The target is a NIF system FeS cluster assembly NifU N-terminal domain-containing protein from Gammaproteobacteria.

Target sequence: MKLLKNKQHDLYNTTVMDLFYRSRYCENNNKLKGVSIECKKSDVATGSILKLICKTENNKISSARYQVYGCPYLMASAEWLCETVQGKSASQLKKLKIMDLMKILSIPTERKSIILILEDVVDGIRLQL

Starting nanobody, numbered sequentially along the chain: QVQLQESGGGLVQPGGSLRLSCAASGDVFFILRAGWYRQAPGHQRELVAVKRIVGSGVYTESVKGRFTISRDNARKMVYLQMNSLKPEDTAVYYCNARVIIGSGPYAEIYDYWGQGTQVTVSS

This is the structural model for those sequences.
């Protein structure tokens, strides 16, 4: 009785949170040095969540990792973003052409909102540099 | 269930060429990162080439200019073009890939290894 009731409620919320809180890395290790900054954005309409977690040194991103939940295009975009921001300064982040991902990953036009999520996350990180 | 299957190994003369292929089977949506490693008898497995989403391939020094890694996400294939082969390139070559499995909110990211394919360069 108690387990089934908790399982029904917890499974629904736990499944989404478990999938999101699984960390993904563009690097193989979790050793982060420097000041930690992060930005999380979500889109309720698509059920998408993206968090980018960075360490900074000398006003540049020294390492990055991400947490993501959503469609495969968002997952591939998150991997690309995590690879791309490393070594970048705020001015270099501002110059990123994130819209180019539509062609790079063959993102369908109806999923263009992925680009907006990435732009918002990059802006959130950039403003903390 | 995803499997990586290498092919294209064999015996070749010095200066020759081989193209290794790695087919990803299963419900693979996208290959995010592809790599080739090799292991000669009595040696540790070493990175040969890796290709990420961003940029061209990254290569170990001894193969630069001779080897080219590529991937084809539509066909779920990873390739290693090996030119100007030398006896020291003799090894078992392993495919490694980070892939997205599934097409919806239940998609996942996994790393896989192939079984290996023998490359032998001798006259």
């Amino acid at each position: 009785m108690k387990l089934l009731k908790n399982k029904q409620h917890d499974l629904y919320n736990t499944t989404v949170m478990d999938l999101f809180y699984r960390s993904r890395y563009c690097e193989n290790n979790n050793k982060l040095k420097g000041v930690s900054i992060e930005c999380k954005k979500s889109d309720v309409a698509t059920g998408s969540i993206l968090k980018l977690i960075c360490k900074t040194e000398n006003n540049k991103i020294s390492s990055a990792r991400y947490q993501v939940y959503g469609c495969p295009y968002l997952m591939a975009s998150a991997e690309w973003l995590c690879e791309t921001v490393q070594g970048k300064s705020a001015s270099q982040l501002k110059k990123l052409k994130i819209m180019d991902l539509m062609k790079i990953l063959s993102i369908p036009t109806e999923r263009k909102s992925i680009i907006l999520i990435l732009e918002d996350v990059v802006d959130g990180i950039r403003l903390q540099l | 269930q995803v499997q990586l299957q290498e092919s294209g190994g064999g015996l070749v003369q010095p200066g020759g060429s081989l193209r290794l292929s790695c087919a990803a089977s299963g419900d693979v949506f996208f290959i995010l990162r592809a790599g080739w490693y090799r292991q000669a008898p009595g040696h540790q497995r070493e990175l040969v080439a890796v290709k990420r989403i961003v940029g061209s391939g990254v290569y170990t020094e001894s193969v630069k200019g001779r080897f080219t890694i590529s991937r084809d996400n539509a066909r779920k294939m990873v390739y290693l073009q090996m030119n100007s082969l030398k006896p020291e390139d003799t090894a078992v070559y392993y495919c490694n890939a980070r892939v997205i499995i599934g097409s919806g909110p239940y998609a996942e990211i996994y790393d896989y290894w192939g079984q290996g394919t023998q490359v032998t360069v001798s006259s």

Nothing here rests on a binding experiment: all structures and outcomes are computed.

## Variant 1: positions 98 and 106

What do R98Y and Y106I, both in the binder's CDR3, do to the starting template?

Result: Computed binding goes down sharply. In the template, R98 forms a salt bridge with target E79 and a hydrogen bond to the backbone of target Y25, while Y106 has no stable contact. Tyrosine cannot supply arginine's charge, but the variant has no reliable pose to confirm that explanation.

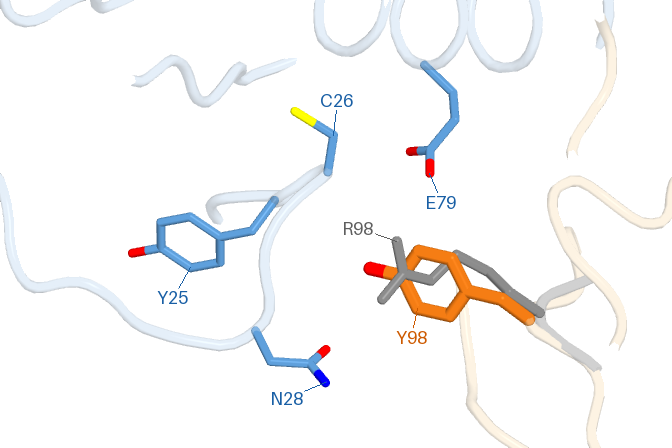
R98Y, overlaid on the earlier pose near target Y25 and E79, with the old side chain gray, the new one orange and target residues blue. Here and below, any dashes link polar atoms that lie close in one sampled model; a bond that most other predictions lack is treated as absent in the text.

## Variant 2: positions 32, 103 and 104

What happens with L32I in CDR1 plus S103P and G104D in CDR3?

Result: The variant is expected to be a weaker binder. L32 lies against target A76 and E79, and S103 and G104 graze the area around target P72. The new pose is uncertain; branching at 32 or a stiffer CDR3 might spoil the fit.

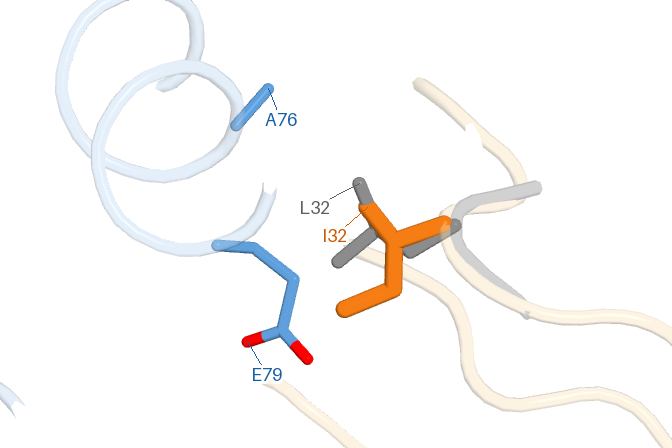
L32I beside target A76 and E79.

## Variant 3: positions 102, 108 and 109

How does CDR3 respond to G102D, E108L and I109L?

Result: The predicted effect is strongly negative. I109 rests on target R24 and M75, whereas G102 only brushes target P72, and E108 target L19 and M75. Without a dependable new pose, the contacts cannot explain the loss.

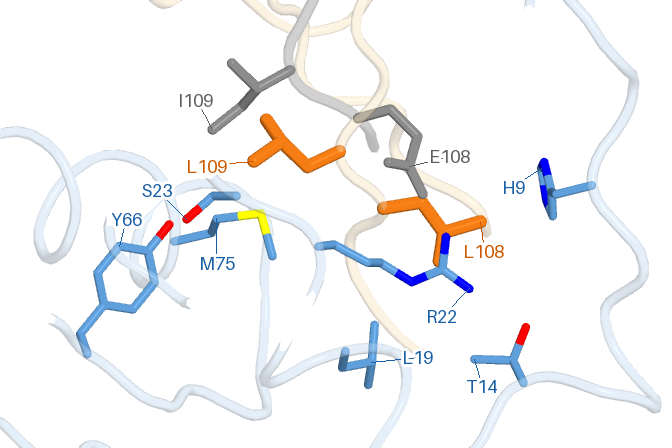
I109L and E108L near target L19, R22, S23 and M75.

## Variant 4: positions 52 and 100

What follows from R52K in CDR2 and I100L in CDR3?

Result: This pair is predicted to weaken binding greatly. R52 leans on target E83, and I100 fits against the nonpolar patch of target P72, M75 and A76. Both mutations keep the chemical class, so shape may matter, though the variant cannot be placed with confidence.

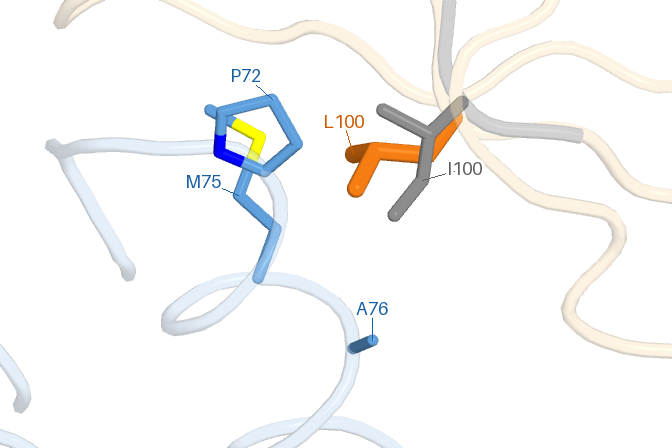
I100L, overlaid on the earlier pose, with target P72, M75 and A76.

## Variant 5: positions 29 and 54

What about F29Y in CDR1 with V54I in CDR2?

Result: Computed binding goes down. F29 sits against target P72 and Y73. V54 touches target W80 and hydrogen-bonds through its backbone to target E83. An extra hydroxyl or methylene could crowd these sites, but the new pose is too uncertain to tell.

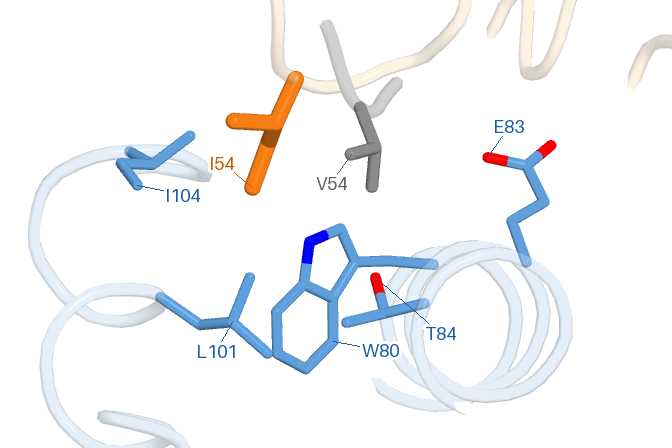
V54I near target W80, E83 and T84.

## Variant 6: positions 55 and 109

Where do G55R in CDR2 and I109S in CDR3 take the design?

Result: It is expected to be a stronger binder. G55 has no lasting contact, whereas R55 hydrogen-bonds with target E83 through backbone groups. The smaller S109 only skims target R24 and M75, where isoleucine sits firmly.

The binder repositions: Y106 meets target Y69, and A107 forms a backbone-to-backbone hydrogen bond with target G70. These gains may outweigh the loss of R98's salt bridge to target E79. Both mutations enter the template.

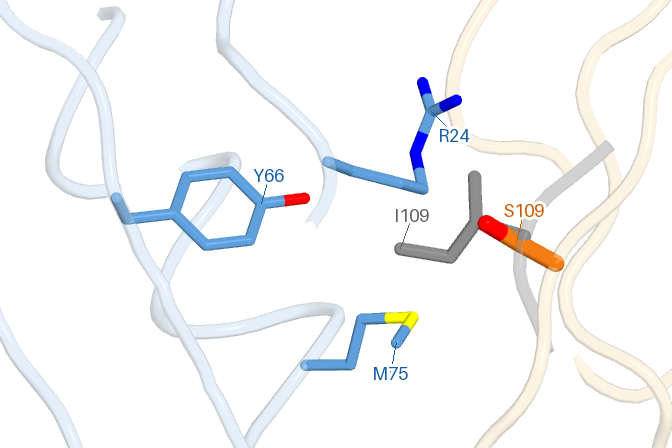
I109S near target R24, Y66 and M75.

## Variant 7: positions 52, 101 and 106

What is the effect of R52G in CDR2 with I101V and Y106P in CDR3?

Result: The predicted effect is positive. In the current template, R52 contacts target E27 and E83 and forms a salt bridge with target E79; glycine keeps only a faint touch on E83. V101 loses isoleucine's slight contact with target P72, and P106 retains target Y69 but not G70. The binder also moves, bringing R55 near the like-charged target R24.

These contacts do not explain the gain, although proline may steady the loop. All three mutations carry forward.

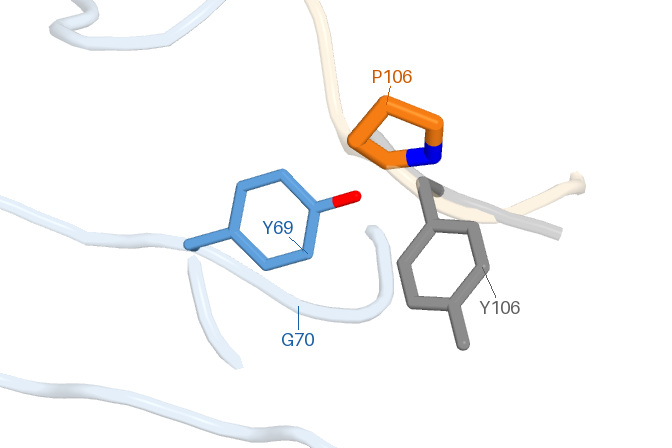
Y106P by target Y69 and G70, with the old binder overlaid on the new pose.

## Variant 8: positions 55 and 112

How do R55T in CDR2 and Y112R in CDR3 fare?

Result: They are predicted to weaken binding. T55 preserves the packing and backbone hydrogen bond with target E83 but loses arginine's hydrogen bond to target Q86, perhaps for lack of reach. Neither residue at 112 engages the target. The adjusted pose restores R98's salt bridge to target E79, yet the template stands.

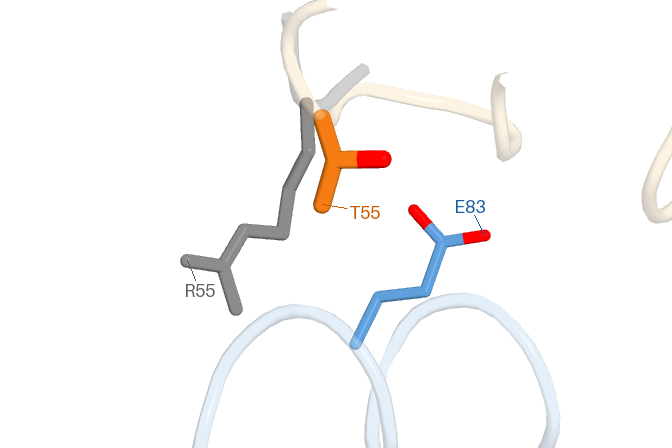
R55T by target E83, with the old binder overlaid on the new pose.

## Variant 9: positions 33 and 98

What comes of R33K in CDR1 and R98Q in CDR3?

Result: Computed binding goes down. K33 forms a salt bridge with target E79, which R33 hardly reaches, and Q98 gives up a marginal contact with target D10. The binder's movement also separates R55 from target R24. These changes look mostly helpful, so the loss is unexplained.

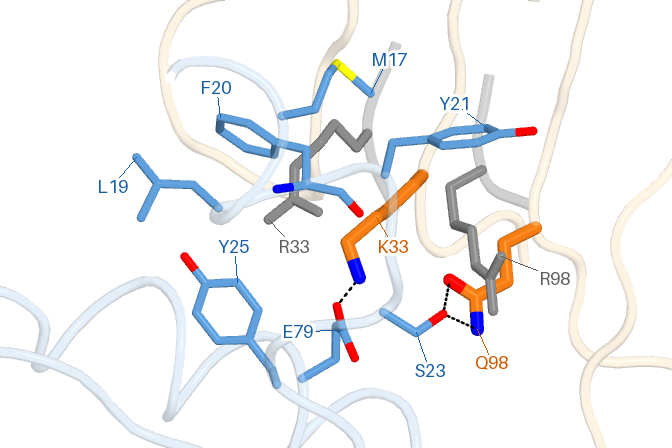
R33K and R98Q near target F20, Y25 and E79.

## Variant 10: positions 105 and 111

What do P105Y and D111E in CDR3 bring?

Result: The pair is predicted to strengthen binding. P105 just grazes target G70, C71 and P72. Y105 lies against target Y69, G70 and C71 and hydrogen-bonds to the backbone of target T46. A broad ring with a polar tip plausibly suits a site offering both surface and exposed backbone.

Position 111 stays out of contact, and the new pose takes R55 away from target R24. Both mutations join the template.

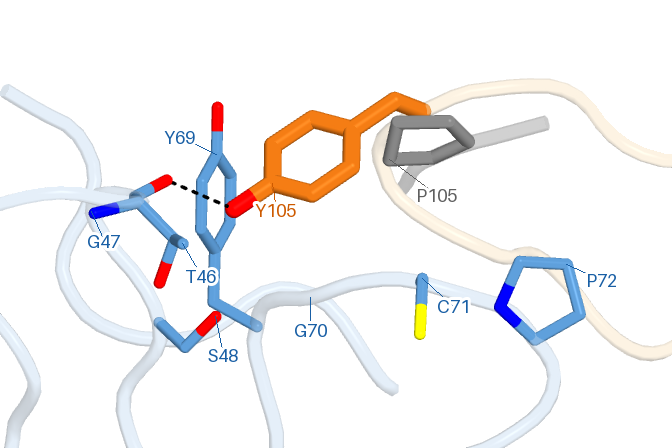
P105Y among target T46, Y69, G70 and C71.

## Variant 11: positions 58 and 105

What if V58Y in CDR2 accompanies Y105P in CDR3?

Result: The predicted effect is negative. As the binder resettles, Y58 reaches target V16 and F20, where valine has no steady partner. P105, however, loses target T46 and Y69 and only brushes G70 and C71. This supports tyrosine at 105, though neither comparison changes that position alone.

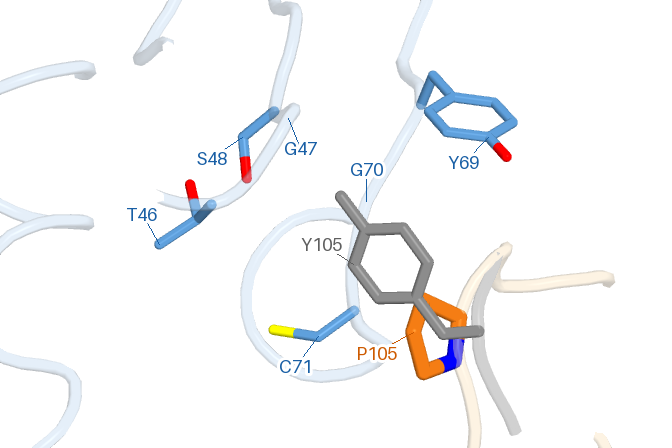
Y105P near target T46, Y69, G70 and C71.

## Variant 12: positions 32 and 110

How does the template take L32I in CDR1 with Y110T in CDR3?

Result: The variant is expected to be a weaker binder. L32 spans target M75, A76 and E79, but in the altered pose I32 keeps only E79. Position 110 makes no stable contact either way. Leucine branches farther from the backbone, which may fit this helix surface better.

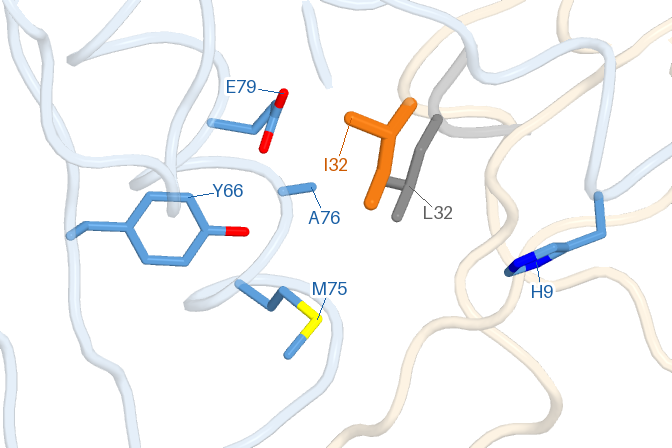
L32I near target M75, A76 and E79.

## Variant 13: positions 29, 100 and 102

What happens with F29S in CDR1 plus I100T and G102A in CDR3?

Result: Computed binding goes down steeply. F29 and I100 together cover target P72, Y73, M75 and A76, while G102 skims P72. Serine and threonine offer less nonpolar surface, a likely cost here, but no trustworthy pose emerges.

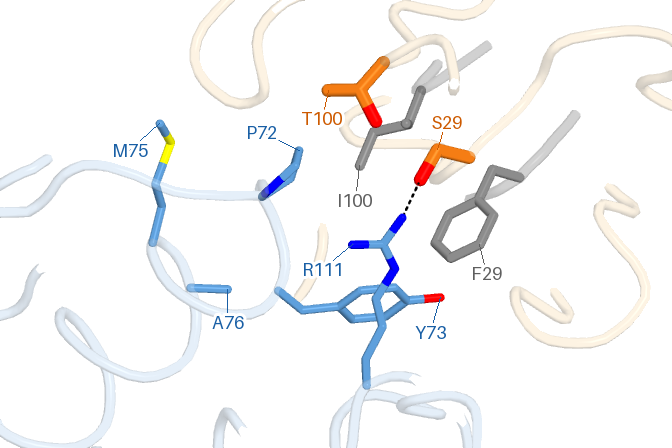
I100T and F29S near target P72, Y73, M75 and A76.

## Variant 14: positions 29 and 30

How do F29H and F30L in CDR1 compare with the template?

Result: They are predicted to weaken binding substantially. H29 still meets target P72 and Y73, but with a more polar ring. L30 keeps target A76 and loses phenylalanine's contact with target L105. In the shifted complex, A107 gains target C71 while I53 loses its packing on target E83. Reduced hydrophobic coverage is a plausible cause.

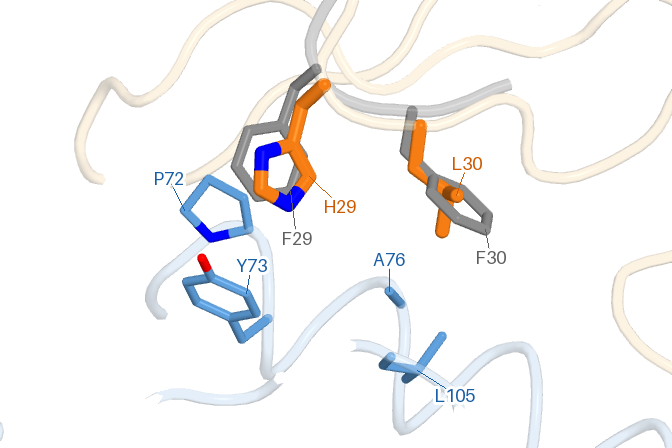
F29H and F30L with target P72, Y73, A76 and L105.

## Variant 15: positions 32 and 53

What follows from L32F in CDR1 and I53L in CDR2?

Result: The predicted effect is large and negative. F32 keeps target E79 but loses M75 and A76, just as isoleucine does. L53 retains target E79, W80 and the backbone hydrogen bond to E83, but no longer nestles against E83. The binder moves, and R55 gains a hydrogen bond to the backbone of target Q86. Side-chain shape again seems to matter.

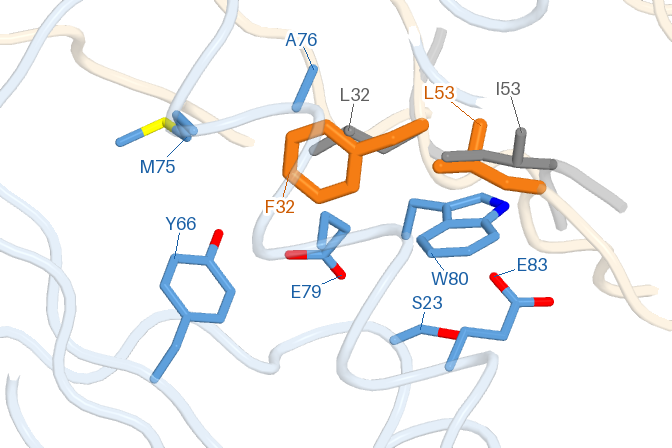
I53L and L32F near target M75, A76, E79, W80 and E83.

## Variant 16: positions 98 and 110

What do R98Q and Y110S in CDR3 do?

Result: Computed binding is essentially unchanged. The binder shifts, but neither position holds a steady contact before or after, so these side chains appear dispensable here. The template is kept.

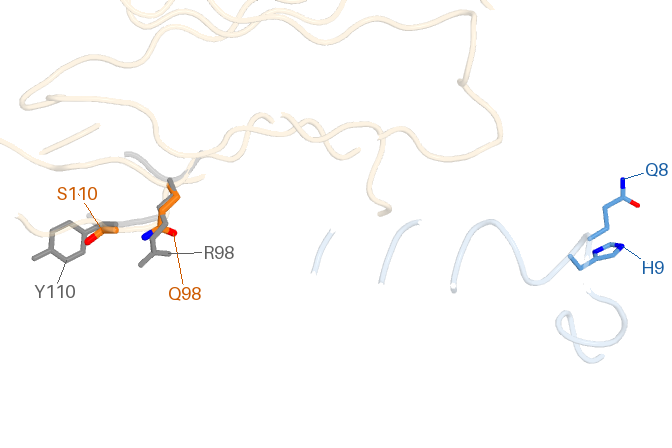
R98Q and Y110S with target Q8 and H9.

## What the predictions favor

The best design is variant 10, carrying R52G, G55R, I101V, P105Y, Y106P, I109S and D111E. It is expected to be a much stronger binder than the start, and its interface is modelled with confidence.

Final sequence: QVQLQESGGGLVQPGGSLRLSCAASGDVFFILRAGWYRQAPGHQRELVAVKGIVRSGVYTESVKGRFTISRDNARKMVYLQMNSLKPEDTAVYYCNARVIVGSGYPAESYEYWGQGTQVTVSS

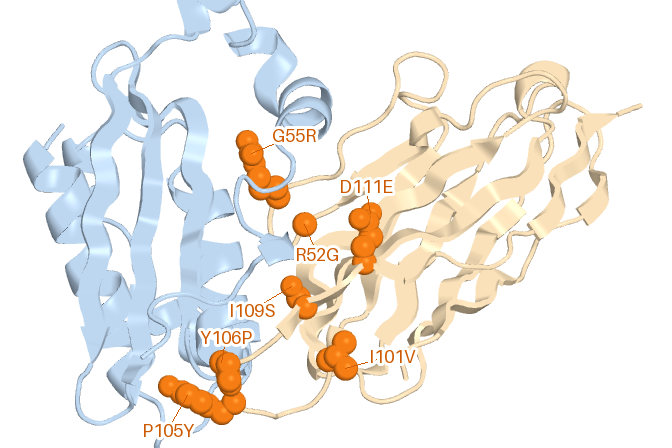
The final complex, with the target pale blue, the binder pale orange and side chains that differ from the start as orange spheres.

The predictions favor closely fitted hydrophobic side chains over the target's helical surface: phenylalanine at binder 29 for target P72 and Y73, phenylalanine at 30 for A76 and L105, leucine at 32 for M75, A76 and E79, and isoleucine at 100 for P72, M75 and A76.

On one flank, they favor binder I53 and V54 against target W80, with backbone hydrogen bonds to target E83, and a long polar side chain at 55, arginine, reaching target Q86. On the other, they favor binder Y105 bridging target T46 and Y69 to C71, P106 against target Y69, and the backbone of A107 paired with target G70.

Every variant altering binder 29, 30, 32, 53, 54 or 100 is predicted to bind more weakly, although each carries more than one mutation. The predictions therefore argue against smaller, more polar or even similar replacements there, and against giving up this fit for a salt bridge to target E79, which the best design does without.